# Designing a minibinder for the AP complex sigma subunit

A phenylalanine juts from a helix on the sigma subunit of an adaptor protein (AP) complex, amid a hydrophobic patch edged with charged residues. That patch is the target of a 71-residue helical minibinder.

Target sequence: MIHFILLQNRVGKTRLAKFYIPVDDAGQAQIKRQVHVIVNTRDTRATNFVSYESIKLVYRRYAGLFFILGIDQEDNDLMYVELIHLLVEVLDMFFKDVCELDLIFNFHKVFMIIDEMIMGGEIQEVSRPVILNRLQELEISSK

Starting binder: QSMLESLVEVLQELDEEEMKAFLDRLMEAMKKNGIKFDPEKFKEIYNSPDKDEEFARLYMKVFLEVAKQKQ

All structures and effects described here are predictions from a structural model, plausible but untested by experiment.

The phenylalanine is the target's Phe105, covered by Phe22, Arg25 and Leu26 of the binder's second helix. The binder's first helix lies along Ile104, Phe107 and Phe111, and its fourth meets His108. Each variant is built on the best design so far, initially the starting binder.

## E13Q + L14M + A21E

Following E13Q + L14M + A21E, how does predicted binding compare with that of the starting design? It is comparable, and the changes are set aside.

The binder's Gln13 keeps glutamate's hydrogen bond to the target's Thr14 backbone, though the backbone bond to Lys13 goes. Met14 and Glu21 inherit the contacts with the target's Ile104 and Leu101, so little changes.

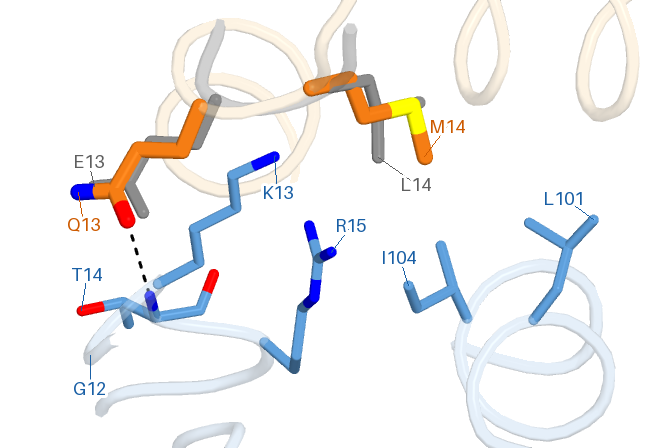
E13Q and L14M near Lys13, Thr14 and Ile104, with old side chains gray, new ones orange and target residues blue. Throughout, dashed lines are the polar contacts of just the one model drawn; only those that persist from model to model count as bonds in the text.

## S6W + E13Y

Up, down or flat: where does S6W + E13Y send predicted binding? Sharply down, so neither change stays.

The model cannot place this variant reliably. In the starting binder, Ser6 sits against the target's Phe107 and Phe111 and hydrogen-bonds to the Ala17 backbone, while Glu13 bonds to Thr14. Either large ring could crowd these close approaches.

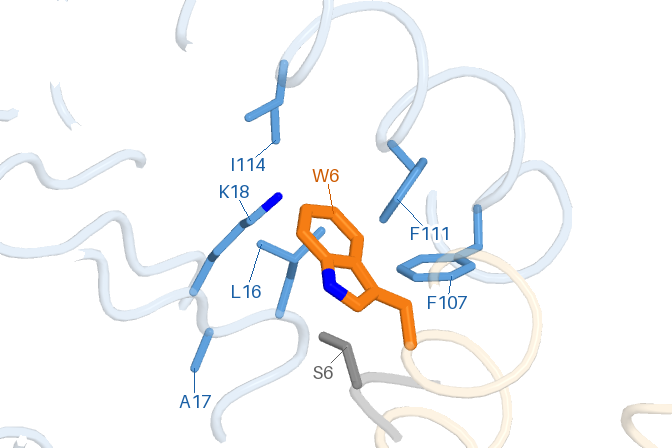
S6W among the target's Ala17, Phe107 and Phe111.

## Q1R + L7S

How does Q1R + L7S alter modelled recognition of the target? It worsens greatly, and the pair is dropped.

The binder's residue 1 only grazes the target in either form. Ser7 still touches the target's Phe107, but offers less hydrophobic surface than leucine. The binder's Met3 also loses Phe107, His108 and Met112, suggesting that the first helix sits less snugly.

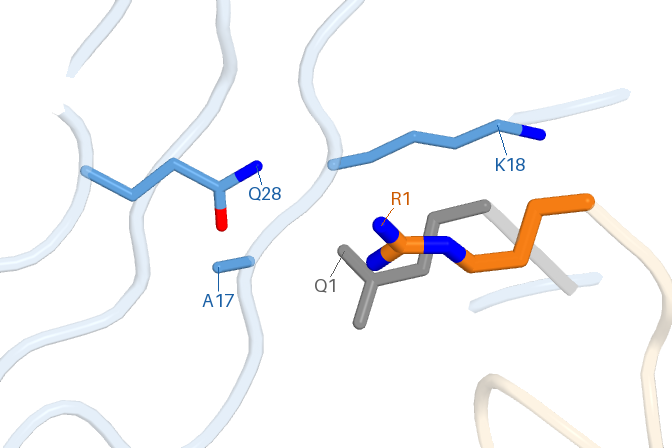
Q1R near the target's Ala17, Lys18 and Gln28.

## L26V + F63N

Would the binder be expected to bind better or worse after L26V + F63N? Much worse, apparently, and both are discarded.

No dependable binding position emerges. The binder's Leu26 normally rests on the target's Phe105, and Phe63 on His108. Both replacements are smaller and may leave those rings poorly covered.

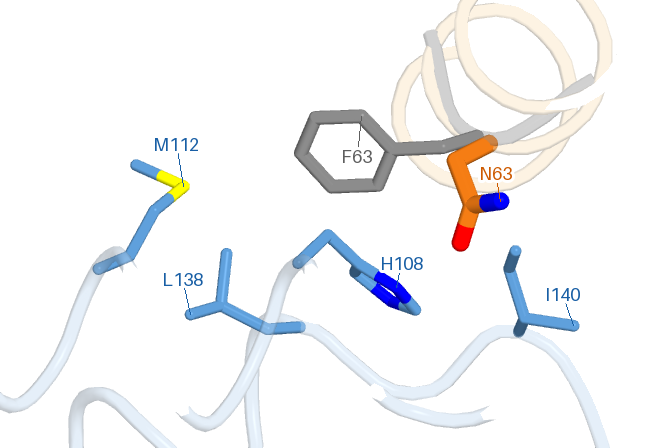
F63N near the target's His108 and Met112, with the variant laid onto the earlier pose.

## E18H + Y59L

Is the E18H + Y59L variant predicted to bind better or worse than the best design so far? Far worse, so it goes no further.

Its placement is uncertain. Histidine gives up the negative charge that pairs the binder's Glu18 with the target's Lys13 and Arg15. Leucine cannot make Tyr59's hydrogen bonds to His108 and the nearby target backbone. Either loss could matter.

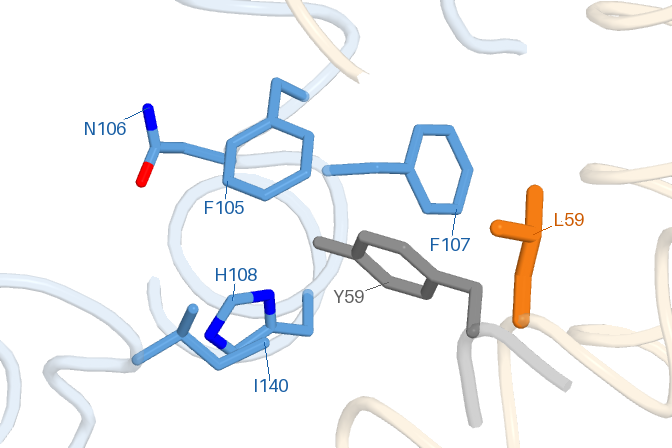
Y59L near the target's Phe105, Phe107 and His108, superimposed on the earlier pose.

## S6A + Y59N

Following S6A + Y59N, how does modelled binding compare? It is about the same, and the starting design stays.

The binder's Ala6 loses the bond to the target's Ala17 but still fits against Phe107 and Phe111. Asn59 retains only a hydrogen bond to the Phe105 backbone. Tyrosine's extensive contacts therefore look dispensable, at least with this polar replacement.

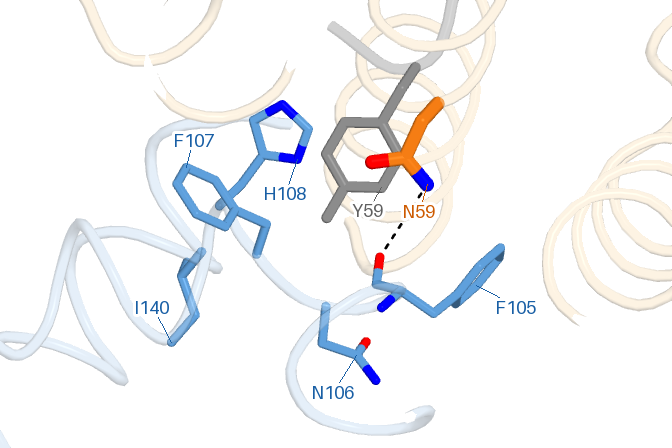
Y59N beside the target's Phe105, Phe107 and His108.

## R25Y + F63H

Does R25Y + F63H move predicted binding up, down or neither? Up, and this becomes the best design so far.

The binder's residue 25 trades a salt bridge with the target's Asp102 for a hydrogen bond to the Phe105 backbone, and still lies against Phe105, although Phe22 loses that contact. His63 keeps the packing on the target's His108 and adds a hydrogen bond to it. Rings with polar groups may suit this mixed surface, but the credit cannot be divided.

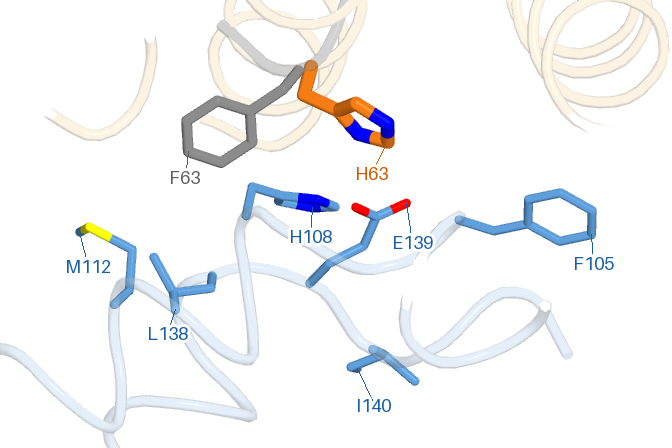
F63H near the target's Phe105, His108 and Met112.

## Q1R + L14F + D15N

What does Q1R + L14F + D15N do to predicted recognition? It weakens, so these changes are left behind.

The binder's Arg1 gains a salt bridge with the target's Asp25, and Phe14 meets Ile104 more fully than leucine does. However, neutral Asn15 loses aspartate's salt bridge to the target's Lys13, and the binder's Val10 leaves Phe107. The losses seem to outweigh the gains.

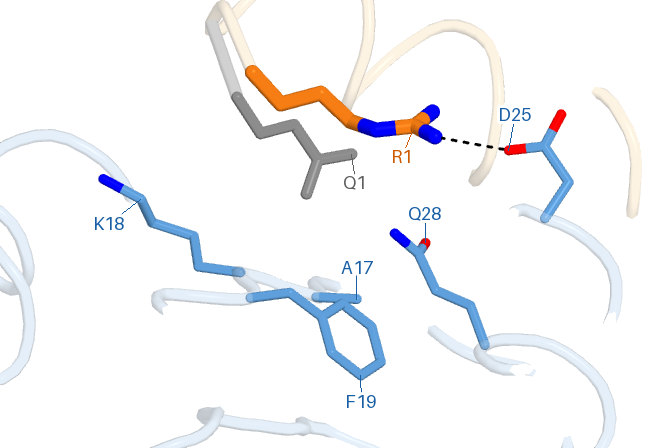
Q1R near the target's Lys18, Asp25 and Gln28.

## Q1E + E18D + H63L

Should the model favor binding more or less after Q1E + E18D + H63L? Much less, and none is kept.

The complex has no trustworthy arrangement. The binder's residue 1 is peripheral to begin with, but the shorter Asp18 may fall short of the target's Lys13 and Arg15, and Leu63 offers His108 neither a ring nor a hydrogen bond.

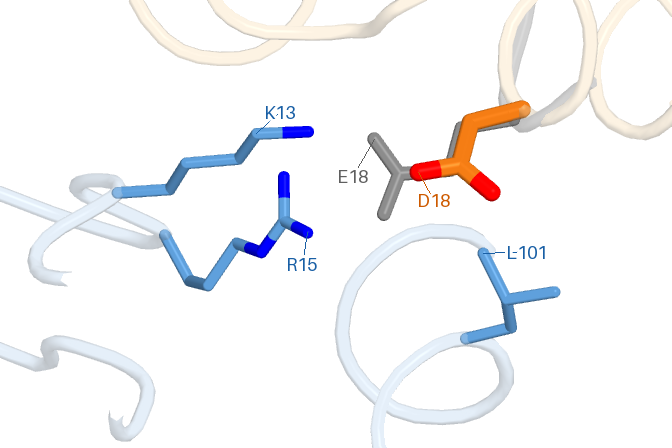
E18D near the target's Lys13, Arg15 and Leu101, overlaid on the earlier pose.

## S2E + E13D + E18D

Would the S2E + E13D + E18D variant bind better or worse than the best design so far? Far worse, by prediction, so it is abandoned.

The binder's Glu2 gains a salt bridge with the target's Lys18, and Asp13 still bonds to the Thr14 backbone. But Asp18 loses the bridges to Lys13 and Arg15 while staying near the target's negative Glu100, and the binder's Asp15 also lets go of Lys13. Reach appears to matter as well as charge.

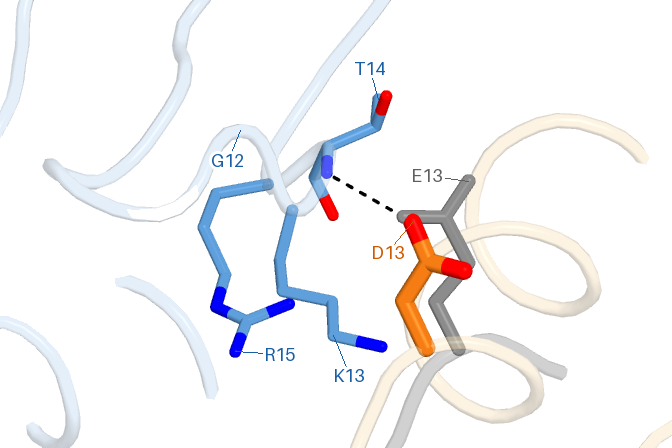
E13D beside the target's Lys13, Thr14 and Arg15.

## E28A + H63F

With E28A + H63F, how does computed binding compare? It is similar, and the best design so far stands.

The binder's residue 28 has no lasting target contact either way. Phe63 packs on the target's His108 without histidine's hydrogen bond. That bond thus seems optional, hinting that Tyr25 supplies more of the earlier gain.

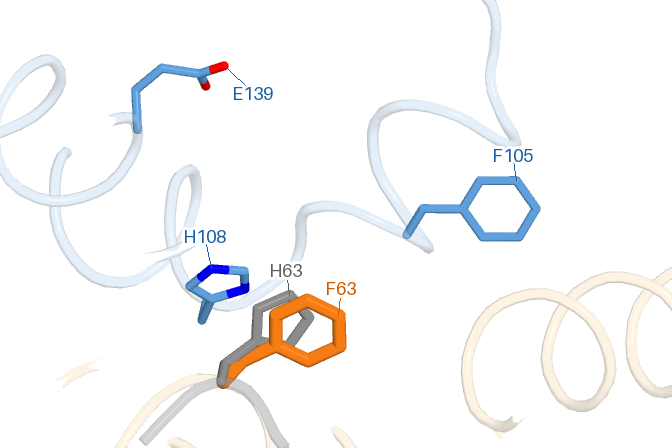
H63F near the target's Phe105, His108 and Glu139.

## S2E + Y59G

Up, down or flat: what is predicted for S2E + Y59G? Steeply down, and neither is retained.

The model finds no convincing fit. The binder's Ser2 only brushes the target's Phe111, whereas Tyr59 bonds around Phe105 and His108. Unlike asparagine, glycine leaves no side chain there and may loosen the fourth helix, though Glu2 could contribute too.

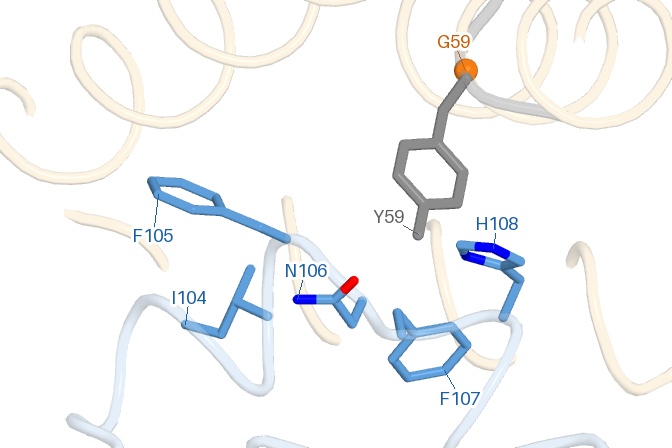
Y59G near the target's Phe105, Phe107 and His108, placed on the earlier pose.

## L7Y + A29F + Y59N

How does L7Y + A29F + Y59N alter predicted recognition? It improves, and all three changes enter the best design so far.

The binder's Tyr7 keeps leucine's contact with the target's Phe107 and adds a hydrogen bond to the Ile104 backbone. Phe29 reaches the target's Phe105, which alanine does not. Asn59 makes only glancing contact, perhaps leaving room for the new rings.

Nearby, the binder's Phe22 returns to Phe105, Tyr25 touches Leu101 and bonds to Asp102, and His63 loses its bond to His108. Fuller enclosure of Phe105 plausibly helps, though no change is tested alone.

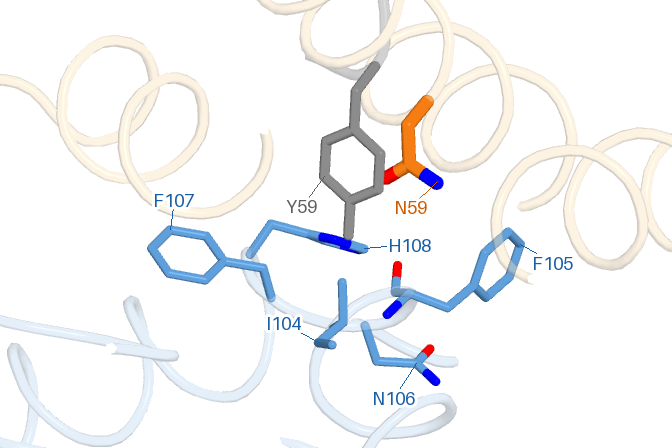
Y59N near the target's Phe105, Asn106 and His108.

## F22Y + A67R

Is better or worse binding expected after F22Y + A67R? Neither; it should be similar, and the pair is not adopted.

The binder's Tyr22 preserves packing on the target's Ile104 and Phe105 and adds Leu101. Residue 67 goes from skimming the target's Ile140 to lying against Glu139, without a salt bridge. These extra contacts bring no evident benefit.

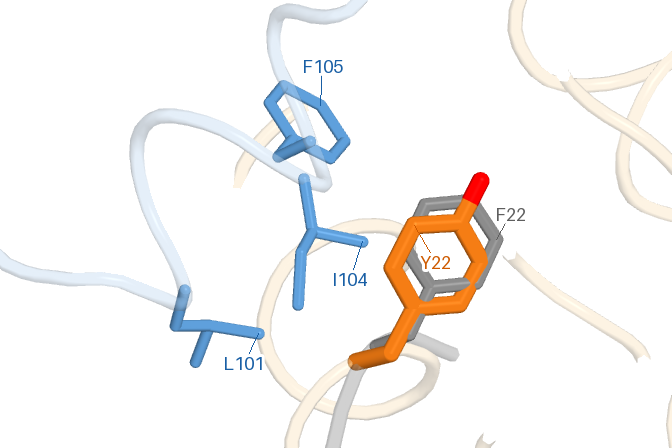
F22Y against the target's Leu101, Ile104 and Phe105.

## Y7L + E13K

Would the Y7L + E13K variant be modelled as a better or worse binder? Far worse, so both changes are rejected.

Its position on the target is unresolved. The binder's Leu7 cannot bond to the Ile104 backbone, although earlier designs manage with leucine. Lysine at binder position 13 puts a positive charge near the target's Lys13 and Arg15, making repulsion a reasonable suspect.

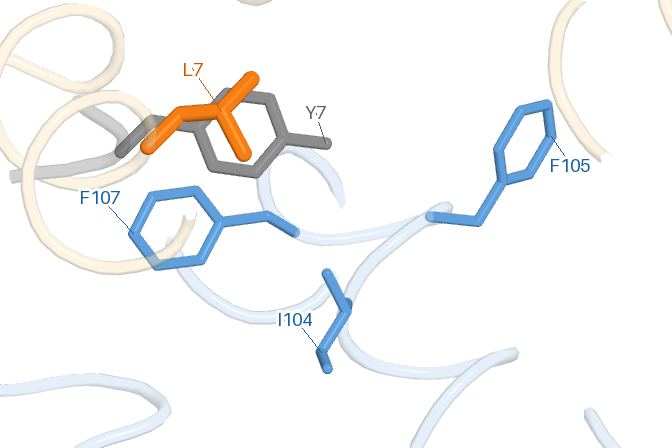
Y7L near the target's Ile104, Phe105 and Phe107, mapped onto the earlier pose.

## L14K + E18R + H63L

Following L14K + E18R + H63L, how does predicted binding compare? It is much poorer, and nothing carries forward.

No reliable complex forms in the model. The binder's Lys14 and Arg18 bring positive charge toward the target's Lys13 and Arg15, replacing Glu18's attraction with likely repulsion. Leu63 also removes a ring from His108 and a hydrogen bond from the Phe105 backbone.

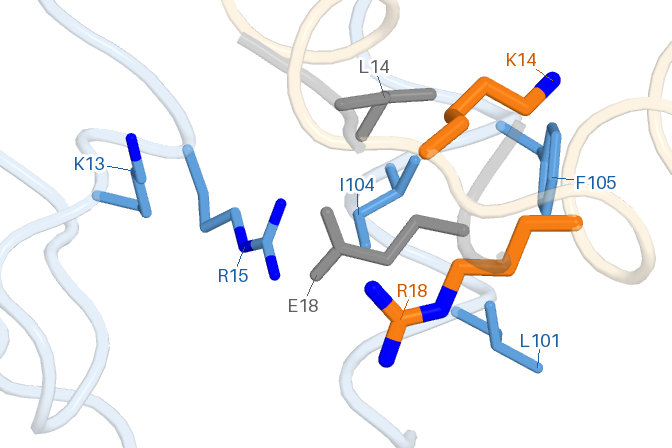
E18R and L14K near the target's Lys13, Arg15 and Ile104.

## Y25I + F29Y

Does Y25I + F29Y leave predicted binding up, down or flat? Flat, so the best design so far is unchanged.

The binder's Ile25 loses the bond to the target's Asp102 but still covers Leu101 and Phe105, and Tyr29 stays on Phe105. Hydrophobic coverage seems to count for more here than that hydrogen bond.

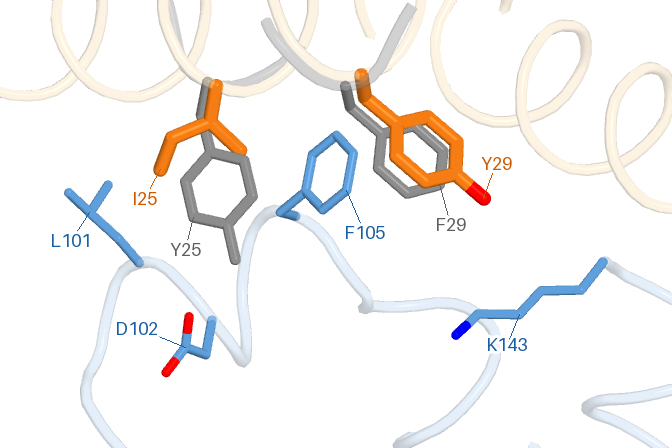
Y25I and F29Y around the target's Leu101, Asp102 and Phe105.

## Y7W + L14W + F22W

How does Y7W + L14W + F22W affect modelled recognition? It deteriorates badly, and the changes are not kept.

The variant cannot be positioned with confidence. The binder's Tyr7, Leu14 and Phe22 all border the target's Ile104, so three tryptophans probably overfill the space. Tyrosine's backbone-bonding hydroxyl is lost as well.

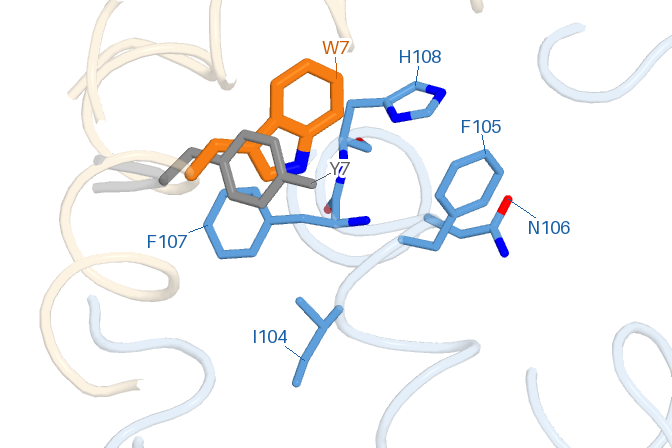
Y7W near the target's Ile104 and Phe107, laid over the earlier pose.

## What this target wants

The best design overall carries L7Y + R25Y + A29F + Y59N + F63H. It is predicted to bind far better than the starting binder, with a confidently modelled interface.

Final binder: QSMLESYVEVLQELDEEEMKAFLDYLMEFMKKNGIKFDPEKFKEIYNSPDKDEEFARLNMKVHLEVAKQKQ

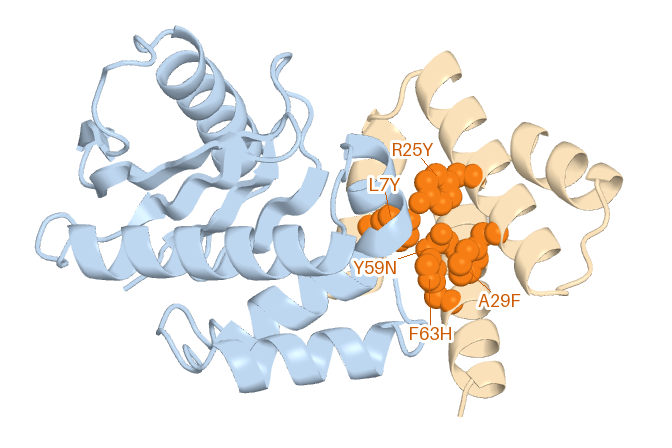
The final complex, with the target pale blue, the binder pale orange and the changed side chains as orange spheres.

The predictions favor hydrophobic enclosure of the target's Phe105 by binder positions 22, 25, 26 and 29: phenylalanine or tyrosine at 22 and 29, tyrosine or isoleucine at 25, and leucine at 26. Along the target's Phe107, they favor the binder's Met3, Val10, a small residue at 6 and a tyrosine at 7 that also bonds to the Ile104 backbone. Facing His108, position 63 suits histidine or phenylalanine, while 59 accepts tyrosine or asparagine.

By the target's Lys13 and Arg15, the model prefers the binder's acidic Asp15 and full-length Glu18, with glutamate or glutamine at 13. Because changes come in groups, individual blame is tentative, but the predictions argue against positive charge at this edge, shortening Glu18, crowding the interface with tryptophan, and putting leucine at 59 or 63 or glycine at 59.